User: The target is chorismate mutase from Bacilli.

Target sequence: MTRGVRGATTIQENNAEEIVLRTEELVKAMVEQNNIKSDDVSHVFISVTKDVTDGFPAKALRKIDDSWKYVPVMCMTEIDVPDSLAKCIRVMMVIRTDKTQQEINHVFHNNAVKLRPDLLQKDGE

Starting binder: GSKYDVDATYDYEGNWLYVVETAEKNGIDFAMEQYIPLGDIEPEDLSEEQLEEYIDMAIELFEAMVDEYLDWAANR

Modelled complex:
């Protein structure tokens, strides 16, 4: 079964080192909290807001361990929407898993806690 | 610009071809980074034909992922 695992974080400064560091922290937490093995990952999408430009966040996946170099990663920019969360990095991992949608642990760090699923999605709505 | 731009370089630290693809589609800027392991092929032994094949495969994957992302976005 293929499912998406979502993560999001924010940075303080548009700085390549921080972009990679915060993305690394986020993706390691996503991997740990969902027991993800790189062999079970089909691919990864990373989106950034337009104010995140100094570095390539995909580098963070290579810091998990060497096996992640085989996982395809694509980055994209988000359309600039007024009042949206600034300096935001979002990650979607597409994984093969036996977990249900409710068993997937989506991860939100720093100011991205405003994006938590319990604040955006409600059953029966 | 063109619909796709691609840049490829050798990464001697890991012995792979490092490929970066960029494109704009539907108002979204896409960038993809791929590491293609060369195995036992030394950089000076990589033929022009092998290089073209690796780049073509990288572009095909990039195009497929762009289409997948756009399909997901349309179905939200």
């Amino acid at each position: 079964m293929t499912r998406g695992v979502r993560g999001a974080t924010t940075i303080q400064e548009n700085n390549a080192e921080e972009i990679v560091l915060r993305t690394e922290e986020l993706v390691k937490a996503m991997v740990e909290q969902n027991n993800i093995k790189s062999d079970d990952v089909s691919h990864v999408f990373i989106s950034v807001t337009k104010d995140v430009t100094d570095g390539f966040p995909a580098k963070a996946l290579r810091k998990i361990d060497d096996s992640w170099k085989y996982v395809p990663v694509m980055c994209m920019t988000e359309i600039d929407v007024p009042d949206s969360l600034a300096k935001c990095i979002r990650v979607m991992m597409v994984i093969r898993t036996d977990k249900t949608q409710q068993e997937i642990n989506h991860v939100f760090h720093n100011n991205a806690v405003k994006l938590r699923p319990d604040l955006l999605q409600k059953d029966g709505e | 610009g063109s619909k796709y731009d691609v840049d490829a370089t050798y990464d001697y630290e890991g012995n792979w071809l490092y490929v970066v693809e960029t494109a704009e589609k539907n108002g979204i800027d896409f960038a993809m980074e791929q590491y293609i392991p060369l195995g036992d092929i030394e950089p000076e032994d990589l033929s022009e034909e092998q290089l073209e094949e690796y780049i073509d495969m990288a572009i095909e994957l990039f195009e497929a992922m762009v289409d997948e992302y756009l399909d997901w976005a349309a179905n939200r």

Expert: All structures and binding effects discussed here are computed predictions, not measurements.

User: What does p.Met65Val/p.Val66Asn do to the binder?

Expert: It is predicted to weaken binding. In the starting binder's helix, Met65 lies against target His43, Phe45, Pro72 and Met74, and Val66 touches that same methionine. The variant cannot be placed reliably, perhaps because shorter and more polar side chains cover this greasy patch poorly.

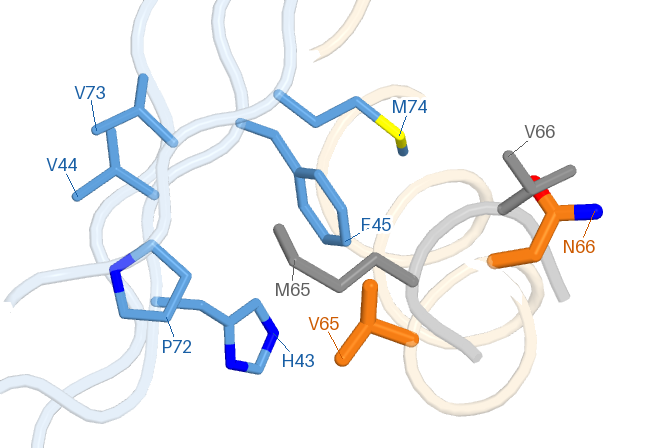
The p.Met65Val/p.Val66Asn variant overlaid on the earlier pose near target His43, Phe45, Pro72 and Met74, with old side chains gray, new ones orange and target residues blue. Here and below, any dashes link polar atoms that lie close in one sampled model; only those that persist from model to model count as bonds in the text.

User: And p.Ile28Thr/p.Glu33Lys/p.Met65Glu?

Expert: Predicted binding is weaker. Ile28 and Glu33, in the binder's third strand, originally touch target Met76 and Phe56, respectively. No dependable pose emerges. Burying a charge in place of Met65 could be costly, but that mutation is not isolated.

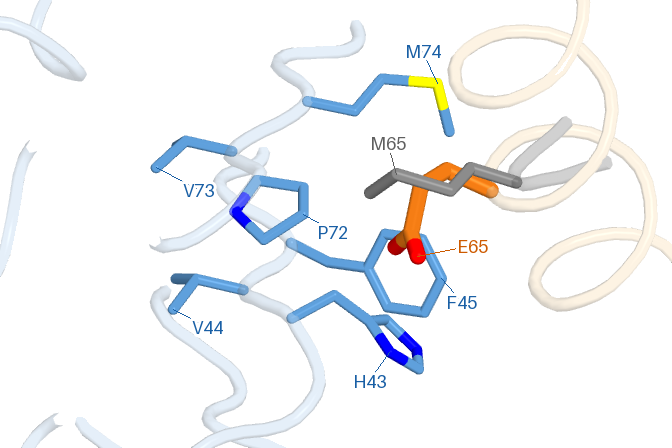
The p.Met65Glu mutation overlaid on the earlier pose, beside target Phe45, Pro72 and Met74.

User: How does p.Ala31Tyr fare?

Expert: The modelled interface improves greatly, making this the running best. This third-strand position keeps its backbone hydrogen bond to target Cys75 and its contact with Phe56, while the ring now also rests on Cys75. Tyrosine probably fills space that alanine leaves empty. Binder Trp16 also gains contact with target Tyr70.

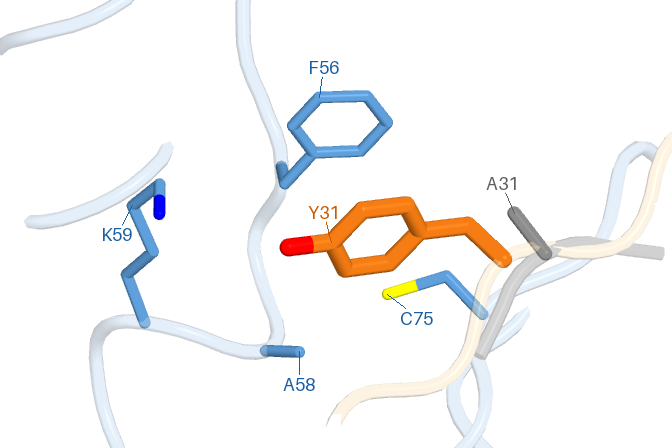
The p.Ala31Tyr mutation with target Phe56 and Cys75.

User: What about p.Glu33Gln?

Expert: It is predicted to be strongly deleterious. In the running best, binder Glu33 makes a salt bridge and a backbone hydrogen bond with target Arg62. Glutamine loses both and only grazes target Val73. Since the side chains are similar in size, charge probably matters here.

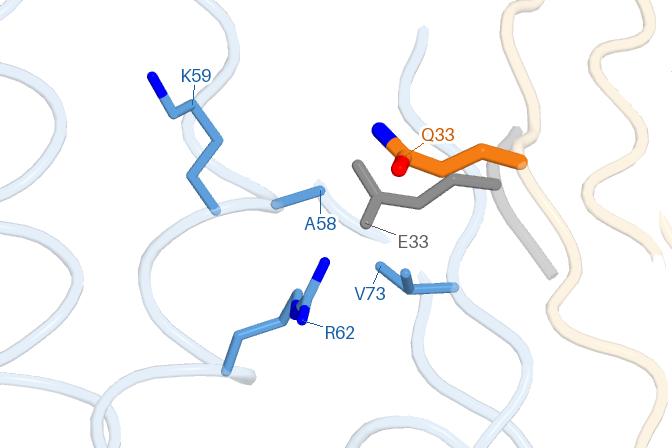
The p.Glu33Gln mutation with target Lys59, Arg62 and Val73.

User: What happens with p.Glu42Ala?

Expert: The mutation is predicted to be neutral and is not kept. Neither side chain at this binder loop position has a lasting contact with the target.

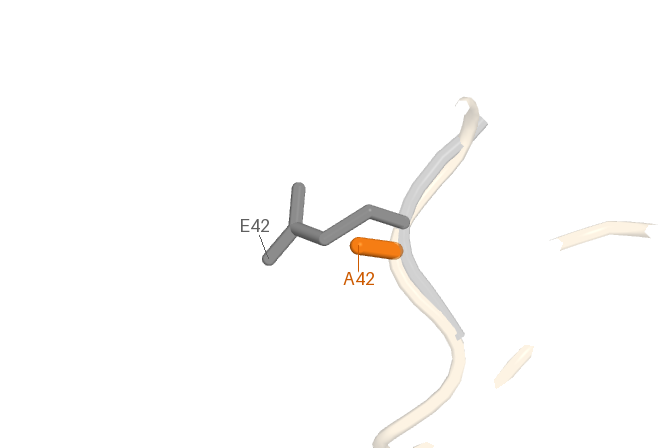
The p.Glu42Ala mutation, with no target residue near enough to draw.

User: And p.Tyr31Ala/p.Tyr35Val/p.Tyr69Phe?

Expert: Predicted binding is much weaker, with no reliable pose. Binder Tyr31 loses its ring, as does Tyr35, which lay against target Arg62 and Lys69. Binder Tyr69, on the helix over target Phe45 and Met76, loses its hydroxyl. Undoing the earlier gain at position 31 probably contributes.

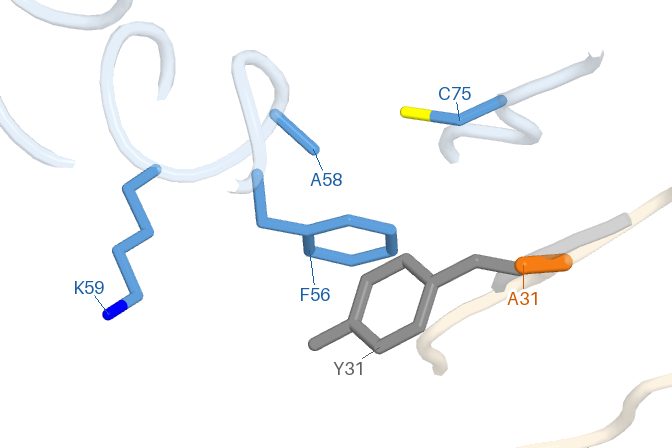
The p.Tyr31Ala mutation with target Phe56 and Cys75.

User: What does p.Met32Val/p.Tyr35Glu/p.Leu61Val do?

Expert: The modelled interface deteriorates sharply. Beforehand, binder Met32 on the third strand and Leu61 on the helix both meet target Pro72, and Met32 also reaches Met74. Shortening both while removing the Tyr35 ring may strip away too much nonpolar surface, though the variant's placement is too uncertain to tell.

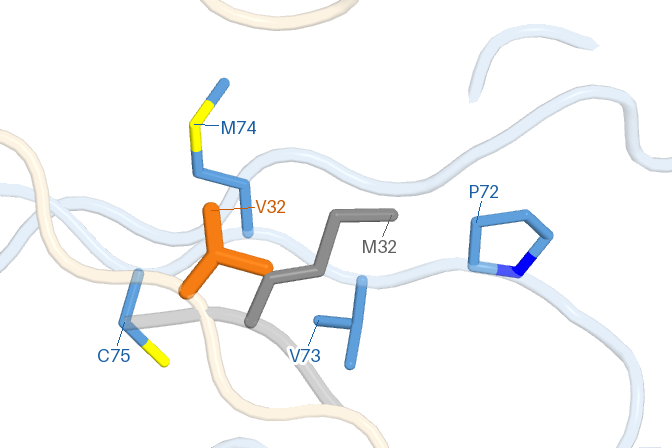
The p.Met32Val mutation with target Pro72 and Met74.

User: How about p.Tyr31Ile/p.Val66Ala?

Expert: This variant is predicted to bind more tightly and becomes the running best. Binder Ile31 keeps target Phe56 and the backbone bond to Cys75, but no longer packs against Cys75. Binder Ala66 still touches target Met74, while Met32 loses target Pro72. These contacts do not explain the gain, and neither mutation can be credited alone.

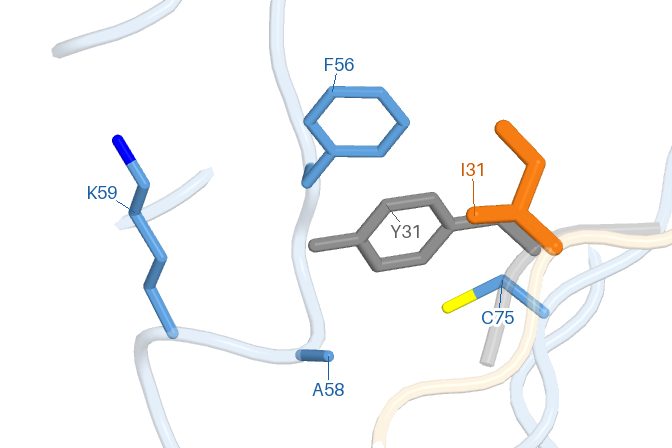
The p.Tyr31Ile mutation with target Phe56 and Cys75.

User: And p.Val20Glu/p.Trp72Met?

Expert: Predicted binding is about the same, so the running best stands. On the binder's helix, Met72 reaches target Phe45 and Met92, whereas Trp72 has no steady contact in the running best. Position 20, in the binder's second strand, engages the target with neither side chain.

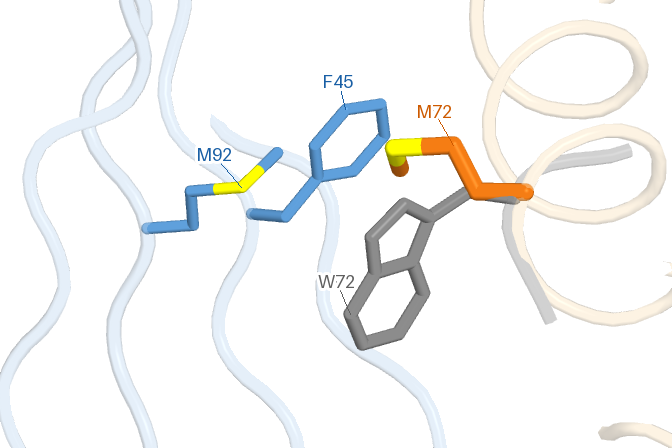
The p.Trp72Met mutation with target Phe45 and Met92.

User: What about p.Val20Glu/p.Ile31Tyr/p.Trp72Met?

Expert: This combination is predicted to strengthen binding and is carried forward. Binder Tyr31 restores packing on target Cys75, and Met72 again meets target Phe45 and Met92. Target Lys59 gains salt bridges from binder Glu20 and Glu33 and a hydrogen bond from Tyr18. Only Tyr31 distinguishes this variant from the previous step's, so its ring may help organize that polar network.

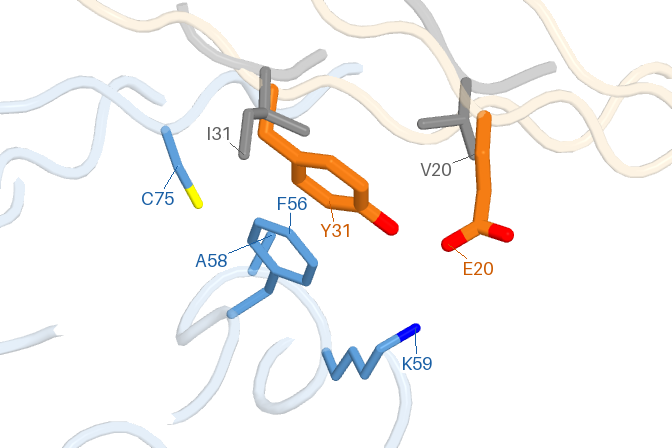
The p.Val20Glu/p.Ile31Tyr mutations with target Phe56, Lys59 and Cys75.

User: How does p.Phe30Ile/p.Tyr35Glu/p.Tyr69Lys fare?

Expert: It is predicted to bind far more weakly, and no trustworthy pose is found. The binder gives up Phe30, which covers target Met74 and Met76 from the third strand, along with the rings of Tyr35 and Tyr69. A lysine facing target Phe45 and Met76 seems a poor match, but the individual costs are unknown.

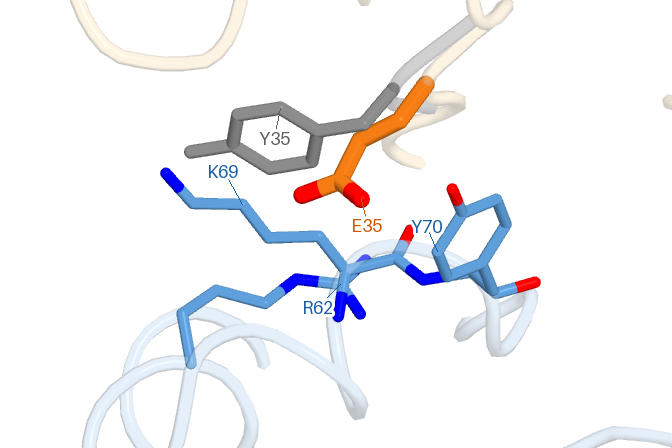
The p.Tyr35Glu mutation overlaid on the earlier pose, beside target Arg62, Lys69 and Tyr70.

User: And p.Tyr18Glu/p.Glu42Ala?

Expert: The pair is predicted to be deleterious. Binder Tyr18, in the second strand, loses its hydrogen bond to target Lys59, and the helix loses contacts with target Val73 and Met92. Binder position 42 stays out of contact and was neutral earlier, which points to position 18.

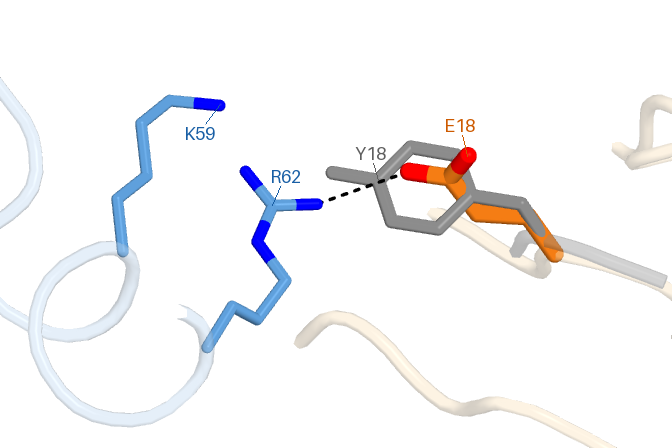
The p.Tyr18Glu mutation with target Lys59 and Arg62.

User: What does p.Glu20Leu/p.Ala66Arg/p.Tyr69Met do?

Expert: Predicted binding is far weaker. Binder Leu20 cannot form the salt bridge to target Lys59, and the Tyr18 hydrogen bond and Glu33's backbone bond to target Arg62 also disappear. Binder Arg66 still touches target Met74, and Met69 adds target Ile46, Ser47 and Met74 to tyrosine's contacts. That wider reach apparently cannot offset the polar losses or a charge beside a nonpolar patch.

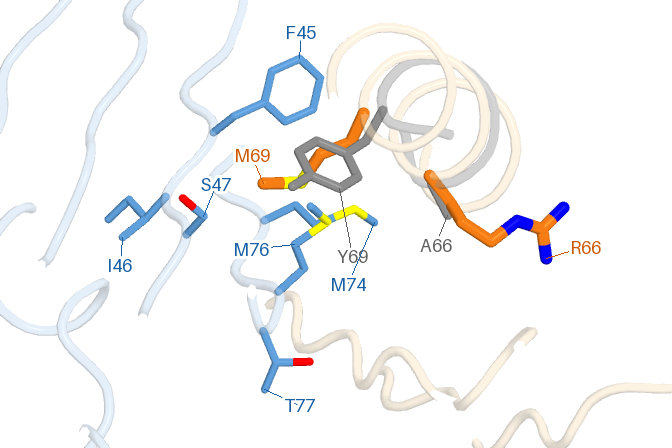
The p.Ala66Arg/p.Tyr69Met mutations with target Phe45, Ser47, Met74 and Met76.

User: And p.Tyr18Glu alone?

Expert: The modelled interface deteriorates. The hydrogen bond to target Lys59 goes, and glutamate forms no steady replacement despite its complementary charge. It may be too short to reach.

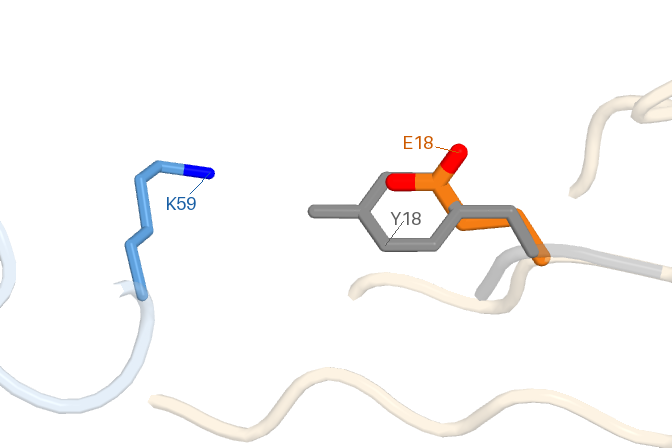
The p.Tyr18Glu mutation with target Lys59.

User: What about p.Phe62Tyr/p.Ala66Ile?

Expert: This is predicted to weaken binding. Both positions on the binder's helix touch target Met74 before and after, so the contacts offer no explanation. The added hydroxyl or bulk might crowd the site.

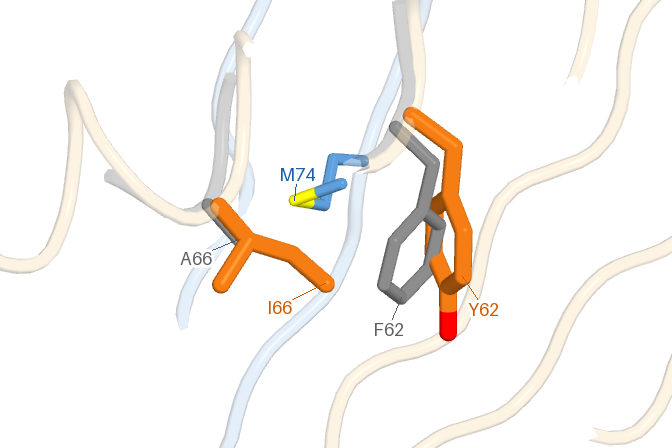
The p.Phe62Tyr/p.Ala66Ile mutations with target Met74.

User: How does p.Lys25Val fare?

Expert: It is predicted to be neutral, and the running best stays. Neither lysine nor valine at this position in the binder's second strand holds a contact with the target.

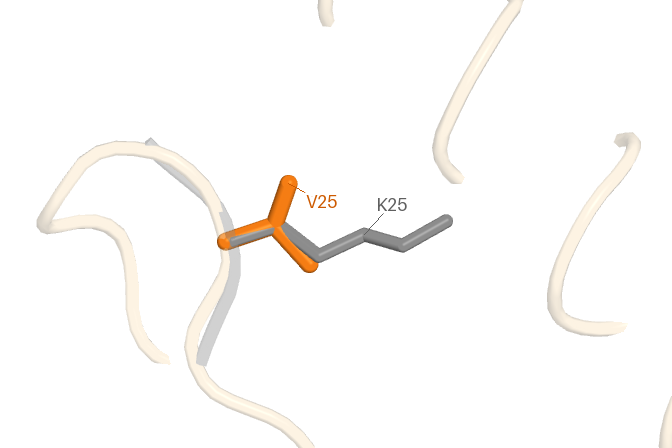
The p.Lys25Val mutation, with no target residue within drawing range.

User: And p.Val19Ile/p.Tyr31Gln/p.Ala66Ile?

Expert: The variant is predicted to bind more weakly. Binder Gln31 keeps target Phe56 and the backbone bond to Cys75, but loses the packing on Cys75. Target Lys59 loses its bonds to binder Tyr18, Glu20 and Glu33, and Glu33 picks up target Phe56 and Val73. This fits a supporting role for Tyr31, although binder Ile66, still against target Met74, may contribute. Binder position 19 stays out of contact.

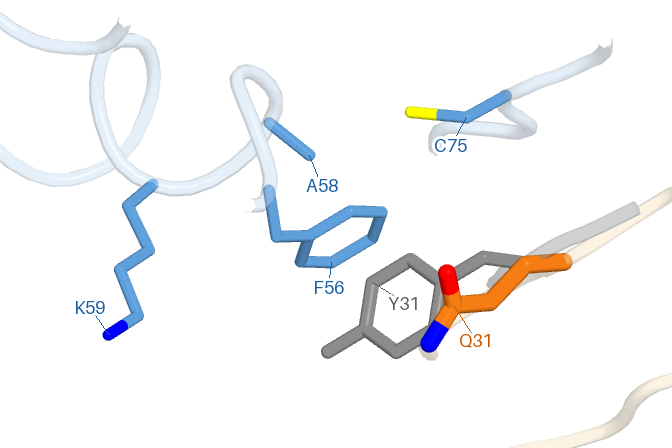
The p.Tyr31Gln mutation with target Phe56, Lys59 and Cys75.

User: Which design is best overall, and what does this target want?

Expert: The best carries p.Val20Glu/p.Ala31Tyr/p.Val66Ala/p.Trp72Met. It is predicted to bind much more tightly than the start, with a confidently modelled interface.

Final binder: GSKYDVDATYDYEGNWLYVEETAEKNGIDFYMEQYIPLGDIEPEDLSEEQLEEYIDMAIELFEAMADEYLDMAANR

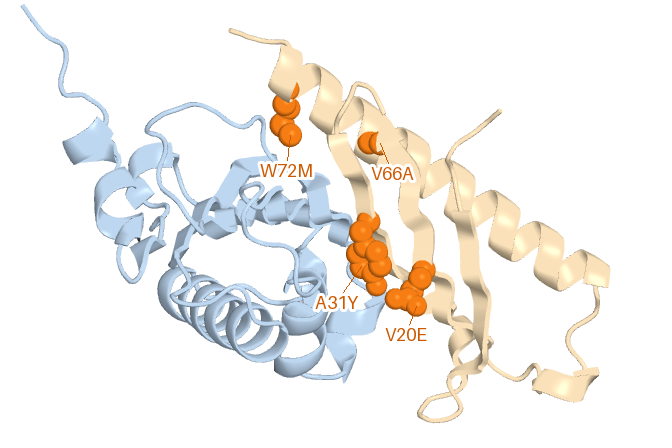
The whole final complex, with the target pale blue, the binder pale orange and side chains that differ from the start as orange spheres.

The predictions favor a binder strand paired with the target's, through backbone bonds from binder Asp29 to target Thr77 and from position 31 to target Cys75. Tyrosine suits position 31, covering target Phe56 and Cys75, although isoleucine is workable.

They also favor nonpolar cover for target Phe45, Pro72, Met74 and Met76, supplied by binder Phe30, Met32, Leu61, Phe62, Met65 and Tyr69, with a small Ala66 and with Met72 alongside. Binder Tyr35 lies over target Arg62 and Lys69. Evidence for these positions comes from combined mutations, so their individual importance is uncertain.

Target Lys59 and Arg62 favor polar partners: acidic Glu33 and the hydrogen-bonding Tyr18, joined by Glu20. The predictions argue against neutralizing Glu33, swapping Tyr18 for glutamate and, more tentatively, shrinking or charging the large nonpolar side chains at the interface.